The target is the fumarate reductase iron-sulfur subunit from Spirochaetales.

Target sequence: MSDSPQNDSQHNDQPQEFQTLSGEPVRMVRFRIARPQREEKWGQYVVPVKGHTTLVDALEWIKSNIDLTLMFRHSCHHGSCGTCGMIVNNNQALACTTRVMDLVEEAEAAGQDRKSFAIEVRPLQTMDHLGDLAVDPARLFRDFPRDADYLRPSEANKGSEVPQEIAEYQRFENCIECGLCVSSCPVVTMRDFMGPAGLASYNREVTKHPERSGELLPQVDSDRGVWGCDRHLACSQVCPTGVYPAKHIVQLQKKIKKTKQEPGKE

Starting nanobody, numbered sequentially along the chain: QWQLVESGGGLVQAGGSLRLSCTASGFTISNSILGWYRQTAGNEREWVAFIYTGGSTEYADSVKGRFTISRDNAKNTVYLQMNSLKPEDTAVYYCAAYDLQYRRPSWGQGTPVTVSS

Folding the sequences together gives this model.
């Protein structure tokens, strides 16, 4: 036995897998959860997991059985309210639609050691921290356009064919205000930048109300606005509802350029 | 584990020049966006400059034309060349890195710069 490396047999005293009384397989899964406001910055937990266990189920189990002080936000548990946004293994995701065994299988496919593997969970970055995994979503709304129309005409009409391209499902109306896109953007993280949600919301408003273009486009025609995007595409990758904010930003850039090229608009 | 350490700060007369350095340890900067920020007492940290993985740069309006950010991936170091310094450039300067693979920022501890009139 080497004196240098930690022996993996010392990490977990419980079996890696067992069955319930009904015969369902149960796997013990290690979690490492950020608690930035605490003296110990990381909580370590071992959770019994079944095939359908979500991350929010695991967090509730921890709170009920191990650590009553663990703070996190959740509500609907079916991917529609956006409350449970977190960073899971360095990707922003909704905890209620994240299956723990999918994360385990990803780690195993990547060759990670079963006994030392832990699922890492952090609060969304770019948001004000409330405690453990809980954040204040107010930053998300800071850069939305004022007086945005909450009533809109239907974009579908009778007899229209759905094109094969998936871009039609990349509408801002699919947004559940979860903050994953803003949290994932390196530019928002590192400097004052309006961010993908706000900019996508501006593009939606200009698209729906072209008469507002003269008011709204100047508000985003800046390095803090549409020109701050460096096309990292993380925002579109993490969006749970297919808004595709990066495409909206590009569309908004094109609208600004077109305005500057048209006669009588200069 | 991941560390950024700034150096090169100090006292300099207005109109002078100063070069800040920031060396990373525990990770390589090749896949990182790198930046410089500054902060005066009682104020929020202000962005100064970025340099992206491909070498393109961005600057805050207040420093454009006077400051130059550069990177040396072989030395794991980012630089800020500050020319034509003004008293309003007085601040604590921080470097930062954003690792694109891990989506994680890192911050240095800061180096003070004082520009006297």
């Amino acid at each position: 036995m080497s004196d240098s490396p930690q022996n993996d047999s010392q990490h977990n005293d419980q079996p890696q897998e067992f069955q319930t009384l009904s015969g369902e397989p149960v796997r013990m899964v290690r979690f490492r959860i950020a608690r930035p406001q605490r003296e110990e910055k990381w909580g370590q937990y071992v959770v019994p997991v079944k095939g359908h266990t979500t991350l929010v189920d695991a967090l509730e189990w921890i709170k009920s059985n191990i650590d009553l002080t663990l703070m996190f936000r959740h509500s609907c548990h079916h991917g529609s309210c956006g409350t449970c946004g977190m960073i899971v293994n360095n990707n922003q995701a909704l905890a209620c639609t994240t299956r723990v065994m999918d994360l385990v299988e990803e780690a195993e496919a990547a060759g990670q050691d079963r006994k030392s593997f832990a699922i890492e969970v952090r609060p969304l970055q770019t948001m004000d921290h409330l405690g453990d995994l809980a954040v204040d979503p107010a930053r998300l709304f800071r850069d939305f356009p004022r007086d945005a129309d909450y009533l809109r005409p239907s974009e579908a009409n009778k007899g229209s064919e759905v094109p094969q391209e998936i871009a039609e499902y990349q509408r801002f109306e699919n947004c559940i205000e979860c903050g994953l896109c803003v949290s994932s953007c390196p530019v928002v993280t590192m400097r004052d930048f309006m961010g993908p949600a706000g900019l996508a919301s501006y593009n939606r408003e200009v698209t729906k109300h072209p008469e507002r273009s003269g008011e709204l486009l100047p508000q985003v025609d800046s390095d803090r606005g549409v020109w701050g995007c460096d096309r990292h595409l993380a925002c579109s990758q993490v969006c749970p509802t297919g808004v595709y904010p990066a495409k909206h930003i590009v569309q908004l850039q094109k609208k600004i350029k077109k305005t500057k090229q048209e006669p009588g608009k200069e | 584990q991941w560390q950024l350490v700034e150096s090169g700060g100090g006292l300099v007369q207005a109109g002078g020049s100063l070069r800040l350095s920031c060396t990373a340890s525990g990770f390589t900067i090749s896949n990182s966006i790198l930046g410089w920020y500054r902060q005066t007492a009682g104020n929020e940290r202000e962005w100064v400059a970025f340099i992206y993985t491909g070498g393109s740069t961005e600057y805050a309006d207040s420093v454009k034309g006077r400051f130059t950010i550069s990177r040396d991936n072989a030395k794991n170091t980012v630089y800020l060349q500050m020319n034509s310094l003004k008293p309003e450039d007085t601040a604590v300067y921080y470097c930062a890195a954003y690792d694109l693979q891990y989506r994680r920022p890192s911050w240095g501890q800061g180096t003070p710069v004082t520009v006297s009139s």

All structures and effects here come from computational prediction rather than measurement, and real binding may differ.

## Positions 50, 103 and 104

Swapping the binder's phenylalanine 50 to tryptophan in CDR2, with arginine 103 to tyrosine and arginine 104 to lysine in CDR3, is expected to reduce affinity. Neither the starting design nor this variant can be placed reliably on the target, so contacts cannot explain the difference. The starting design remains the current lead.

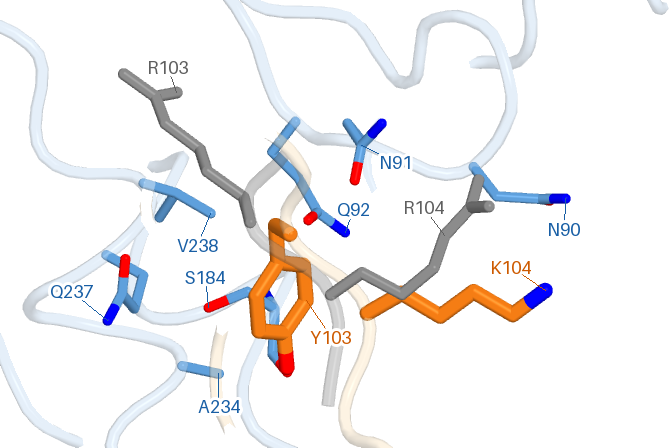
Arginine 103 to tyrosine and arginine 104 to lysine near target Asn90, Gln92 and Gln237, with the old binder laid onto the new pose, old side chains gray, new ones orange and target residues blue. Throughout, dashed lines are the polar contacts of just the one model drawn; the discussion ignores those that don't recur across predictions.

## Positions 50, 102 and 103

This variant combines phenylalanine 50 to serine, tyrosine 102 to arginine and arginine 103 to lysine, and is expected to reduce affinity. It removes two aromatic rings from the binder's loops, but its placement is uncertain and the loss cannot be traced to any one swap.

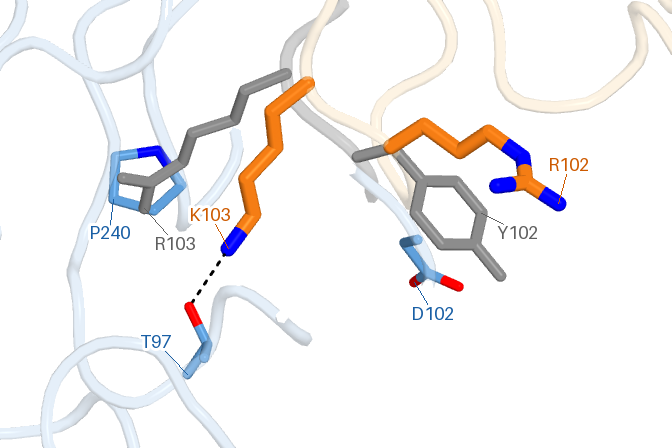
Tyrosine 102 to arginine and arginine 103 to lysine near target Thr97, Asp102 and Pro240, with the old binder laid onto the new pose.

## Glycine at 103

On its own, arginine 103 to glycine reduces predicted affinity. Glycine removes a charged side chain and may make CDR3 more flexible, though there is no dependable model of the complex to support either explanation.

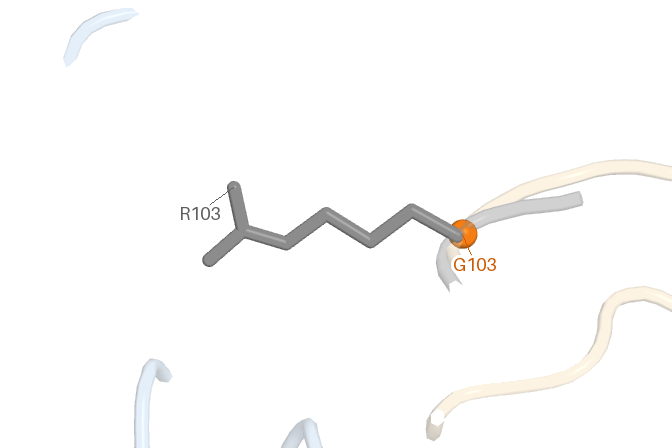
Arginine 103 to glycine, with the old binder laid onto the new pose and no target residue near enough to draw.

## Tryptophan at 103

Reduced affinity is expected from arginine 103 to tryptophan. A large aromatic side chain does no more than glycine to settle the binder on the target, and the cause of the decline is unclear.

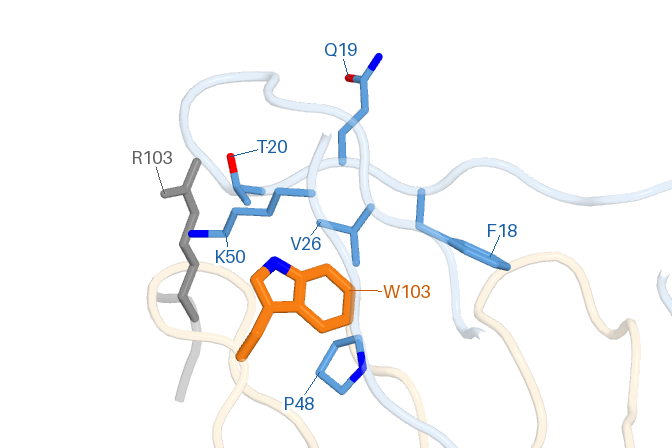
Arginine 103 to tryptophan near target Phe18, Val26 and Pro48, with the old binder laid onto the new pose.

## Isoleucine at 96

Alanine 96 to isoleucine, at the base of CDR3, is expected to reduce affinity. The swap adds branched hydrophobic bulk, but the binding mode is still too uncertain to interpret. The current lead is still the starting design.

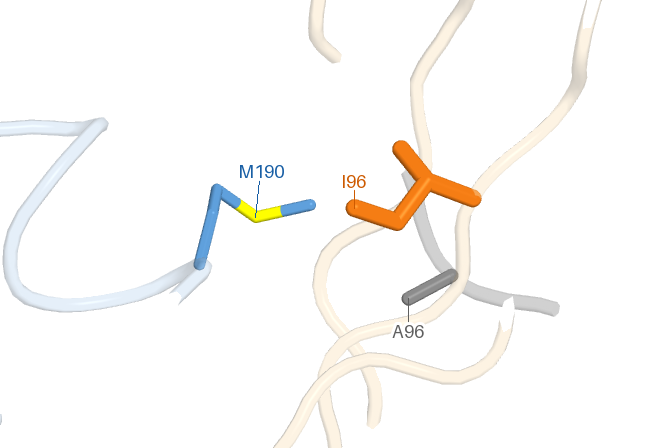
Alanine 96 to isoleucine beside target Met190.

## Positions 30, 33 and 58

Serine 30 to arginine and isoleucine 33 to leucine in CDR1, together with glutamate 58 to lysine in CDR2, are expected to enhance affinity greatly. The binder now takes a well-defined position. Its Leu33 rests against target Pro186 and His232, and its Lys58 forms a salt bridge with target Asp223, while Arg30 makes no consistent contact.

The charge reversal at 58 plausibly helps, since glutamate would repel the aspartate that lysine attracts. The three swaps arrive together, however, so none can take the credit alone. All three carry forward in the current lead.

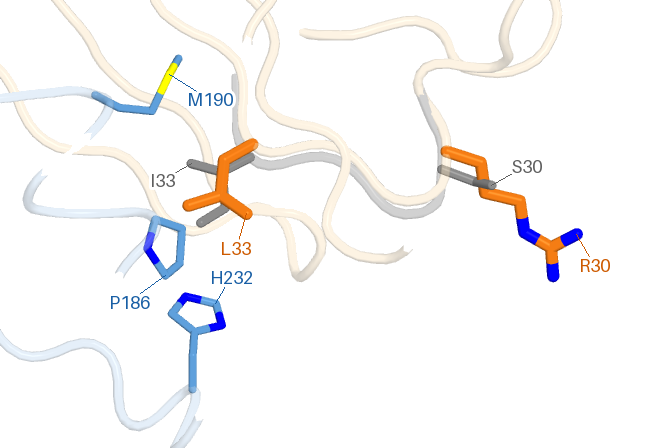
Isoleucine 33 to leucine and serine 30 to arginine, with target Pro186, Met190 and His232.

## Phenylalanine at 102

Tyrosine 102 to phenylalanine leaves expected affinity about the same. Either ring lies against target Asn90, and the backbone hydrogen bond to target Arg122 persists. The tyrosine hydroxyl therefore seems to contribute little. The current lead keeps Tyr102.

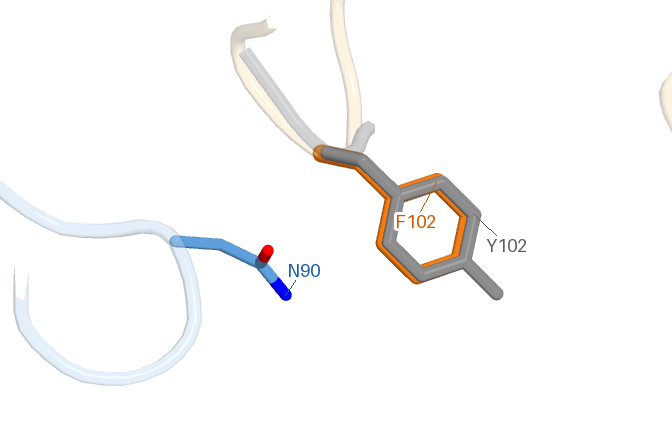
Tyrosine 102 to phenylalanine beside target Asn90.

## Positions 58, 101 and 104

With lysine 58 to tyrosine, glutamine 101 to leucine and arginine 104 to tyrosine, predicted affinity is sharply reduced. In the current lead, Lys58 and Arg104 form salt bridges with target Asp223 and Glu120 respectively, while Gln101 only grazes target Asn90.

The variant gives up both positive charges and no longer has a clear position on the target. Losing the bridges may outweigh any relief from the repulsion between binder Arg104 and target Arg122, though the individual effects cannot be separated. None of the swaps is kept.

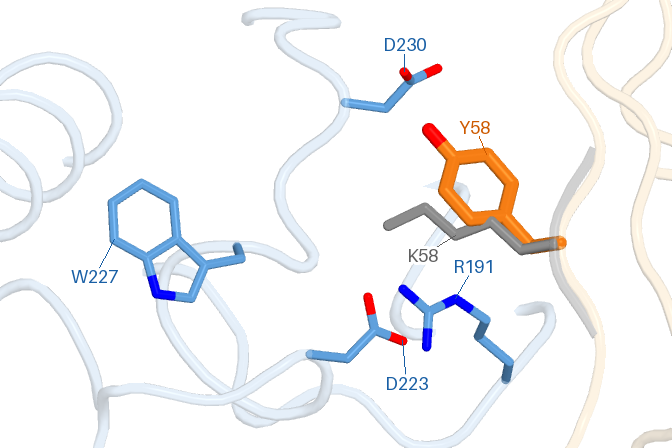
Lysine 58 to tyrosine near target Arg191, Asp223 and Asp230, with the variant laid onto the earlier pose.

## Positions 52, 102 and 105

Tyrosine 52 to leucine, tyrosine 102 to histidine and proline 105 to asparagine are together expected to reduce affinity greatly. Each alters a packing contact of the current lead: Tyr52 in CDR2 with target Asp230, and Tyr102 and Pro105 in CDR3 with target Asn90 and Thr189 respectively.

The variant cannot be placed reliably and is dropped. Losing the broad ring at 52 or the rigidity of proline could matter, as could the smaller, more polar ring at 102.

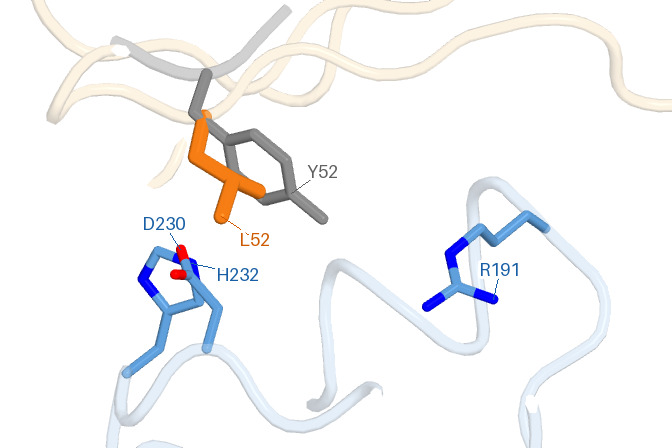
Tyrosine 52 to leucine near target Arg191, Asp230 and His232.

## Positions 33, 100 and 103

A variant with leucine 33 to isoleucine, leucine 100 to valine and arginine 103 to asparagine has reduced predicted affinity. Binder Ile33 still meets target Pro186 and His232 and adds Met190. In CDR3, the shorter Val100 loses the contacts that Leu100 makes with target Pro186 and His232.

Binder Asn103 hydrogen bonds to target Gln92 and the backbone of Asn90, with backbone bonds to Arg122 and Gln125. Elsewhere, binder Tyr52 gains a hydrogen bond to target Asp230, but Lys58 loses its bridge to target Asp223. That loss and the missing packing at 100 are plausible causes. The current lead stands.

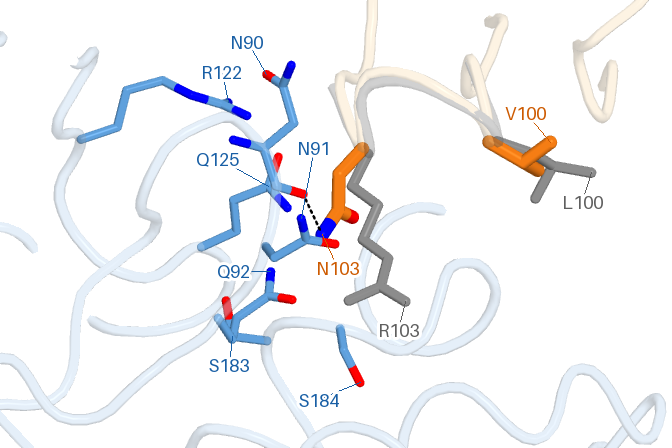
Arginine 103 to asparagine and leucine 100 to valine, with target Asn90, Gln92, Arg122 and Gln125.

## Phenylalanine at 103

Arginine 103 to phenylalanine is expected to reduce affinity severely. In the current lead, Arg103 hydrogen bonds to target Asn91, Gln92 and Gln237 and makes a backbone bond to Gln125. A phenyl ring offers these amides no comparable partner, which may be why the variant loses its defined position. Arg103 stays.

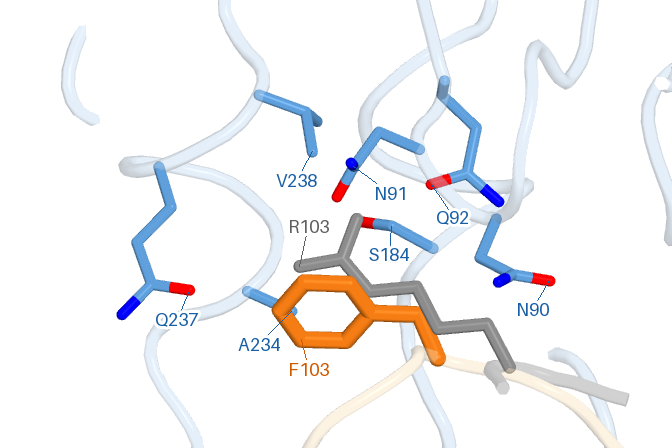
Arginine 103 to phenylalanine among target Asn91, Gln92 and Gln237.

## Asparagine at 103

Taken alone, arginine 103 to asparagine leaves predicted affinity essentially unchanged. Asn103 gives up arginine's bonds to the target amides, but keeps the backbone bond to target Gln125 and finds the backbone of target Asn90.

Hydrogen bonding thus appears to matter more here than positive charge. The result also suggests that the swaps at 33 or 100 lie behind the loss in the earlier Asn103 variant. The current lead retains arginine.

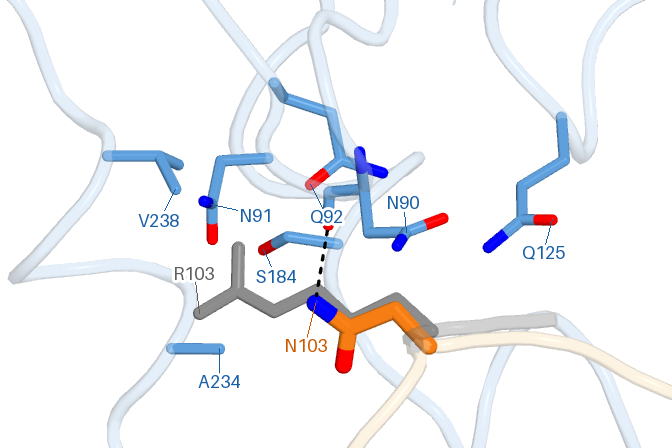
Arginine 103 to asparagine near target Asn90, Gln92 and Gln125.

## Phenylalanine at 100

Leucine 100 to phenylalanine is expected to enhance affinity. Phe100 contacts the same target residues as leucine, Pro186 and His232, and its flat face may fit their rings better.

The binder's CDR2 contacts also shift: Tyr52 gains a hydrogen bond to target Asp230, and the Lys58 salt bridge moves from target Asp223 to Asp230. Part of the benefit may therefore be indirect. Phe100 joins the current lead.

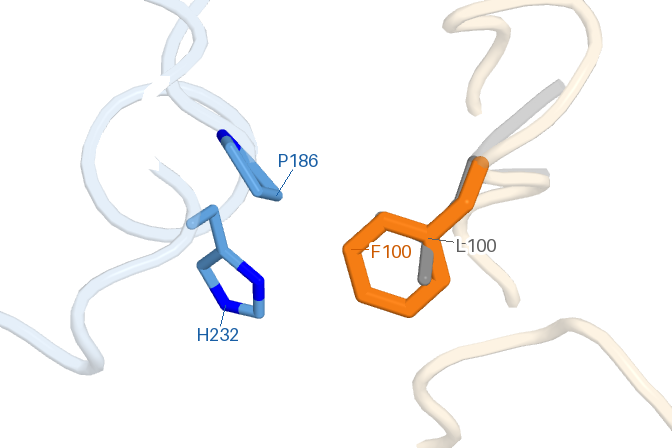
Leucine 100 to phenylalanine beside target Pro186 and His232.

## Positions 50, 97 and 103

Combining phenylalanine 50 to tryptophan, alanine 97 to leucine and arginine 103 to glutamate brings a large reduction in expected affinity. In the current lead, Phe50 sits against target Met190 and Arg191, Ala97 brushes Met190, and Arg103 hydrogen bonds to target Gln92 and Gln237.

The variant has no trustworthy placement and is set aside. The larger side chains may crowd target Met190, and glutamate cannot donate hydrogen bonds as arginine does, but neither explanation is tested separately.

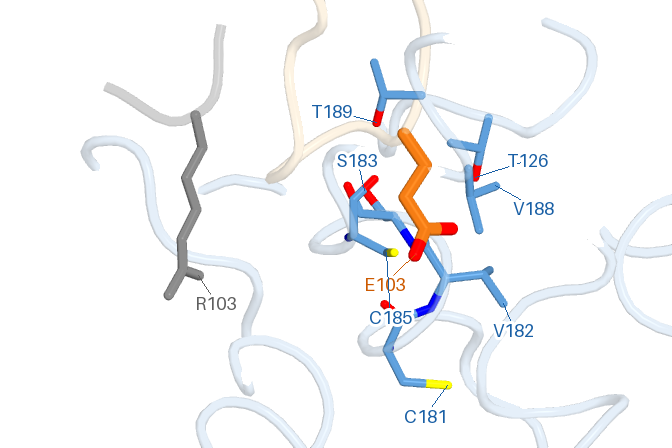
Arginine 103 to glutamate near target Thr126, Ser183 and Thr189, with the variant laid onto the earlier pose.

## Tyrosine at 33

Swapping leucine 33 to tyrosine enhances predicted affinity. In the current lead, Leu33 makes only glancing contact with target Pro186 and Met190. Tyr33 lies against target Pro186, Val187 and Asp230 and hydrogen bonds to Asp230. A ring tipped with a hydroxyl seems well suited to this hydrophobic patch with an acidic edge.

Binder Tyr52 trades its bond to target Asp230 for bonds to Arg191 and the backbone of Gly228, and gains contact with Val187. Binder Lys58 loses its bridge to target Asp230, along with a close approach to the positive charge of Arg191. This variant becomes the current lead.

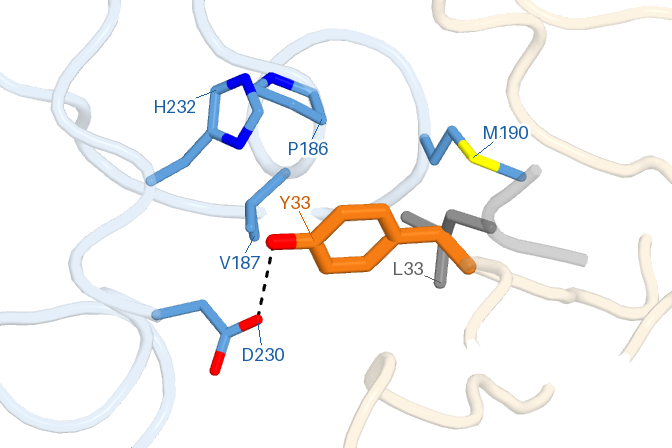
Leucine 33 to tyrosine near target Pro186, Val187 and Asp230.

## Leucine at 58

Lysine 58 to leucine is expected to reduce affinity sharply. In the current lead, Lys58 runs alongside target Arg191 and Asp223 and forms a salt bridge with Asp223. Leucine offers hydrophobic surface but no charge, and the binder's position becomes uncertain. As a single swap, this supports the idea that a positive charge here helps anchor the binder. Lys58 is retained.

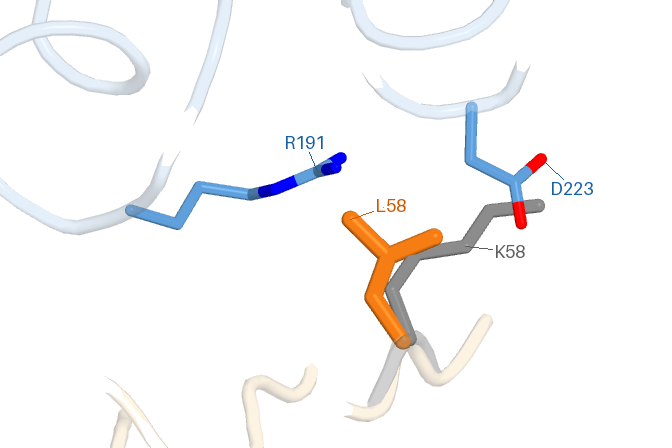
Lysine 58 to leucine near target Arg191 and Asp223, with the variant laid onto the earlier pose.

## Leucine at 96

For alanine 96 to leucine, the prediction is greatly reduced affinity. Ala96 scarcely reaches target Met190, whereas Leu96 packs against it, and binder Tyr33 and Phe100 gain contact with target Met190 and Pro186 respectively.

However, binder Tyr52 loses its contact with target Val187 and its hydrogen bonds to Arg191 and Gly228, while Lys58 comes close to the like charge of target Arg191. The added bulk appears to shift the interface, gaining local packing at the expense of CDR2's polar contacts. Ala96 stays.

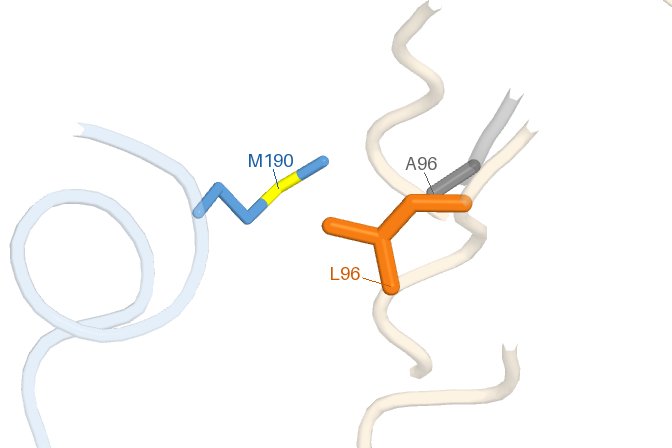
Alanine 96 to leucine beside target Met190.

## What the predictions favor

The best design overall is the variant that introduces Tyr33. Relative to the start, it carries serine 30 to arginine, isoleucine 33 to tyrosine, glutamate 58 to lysine and leucine 100 to phenylalanine. Its interface is modelled with confidence, and its expected affinity is greatly enhanced.

Final sequence: QWQLVESGGGLVQAGGSLRLSCTASGFTIRNSYLGWYRQTAGNEREWVAFIYTGGSTKYADSVKGRFTISRDNAKNTVYLQMNSLKPEDTAVYYCAAYDFQYRRPSWGQGTPVTVSS

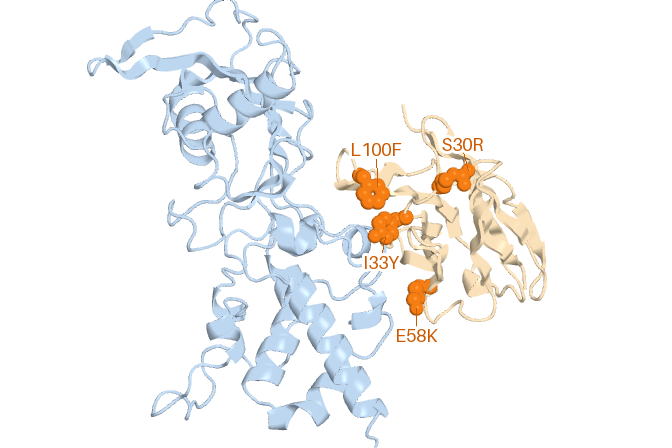
The whole final complex, with the target pale blue, the binder pale orange and side chains that differ from the start as orange spheres.

The predictions favor aromatic side chains over the target surface around Pro186, Val187, Met190 and His232. Single swaps support tyrosine at binder position 33, where it also bonds to target Asp230, and phenylalanine at 100. The binder's Phe50, Tyr98, Pro105 and framework Tyr37 surround target Met190, and its Trp47 meets target Arg191 and Asp192, though none of these is tested alone.

The target's polar residues call for matching partners. On the binder, that means lysine at 58 for target Asp223, Tyr52 positioned to bond with target Arg191 and Gly228, and arginine or asparagine at 103 for the amide-rich patch around target Gln92. Position 102 accepts tyrosine or phenylalanine, and Arg30 has no demonstrated role.

The predictions argue against a hydrophobic replacement for Lys58, an aromatic residue or glycine at 103, and bulky side chains at 96, where extra packing can come at the cost of hydrogen bonds elsewhere.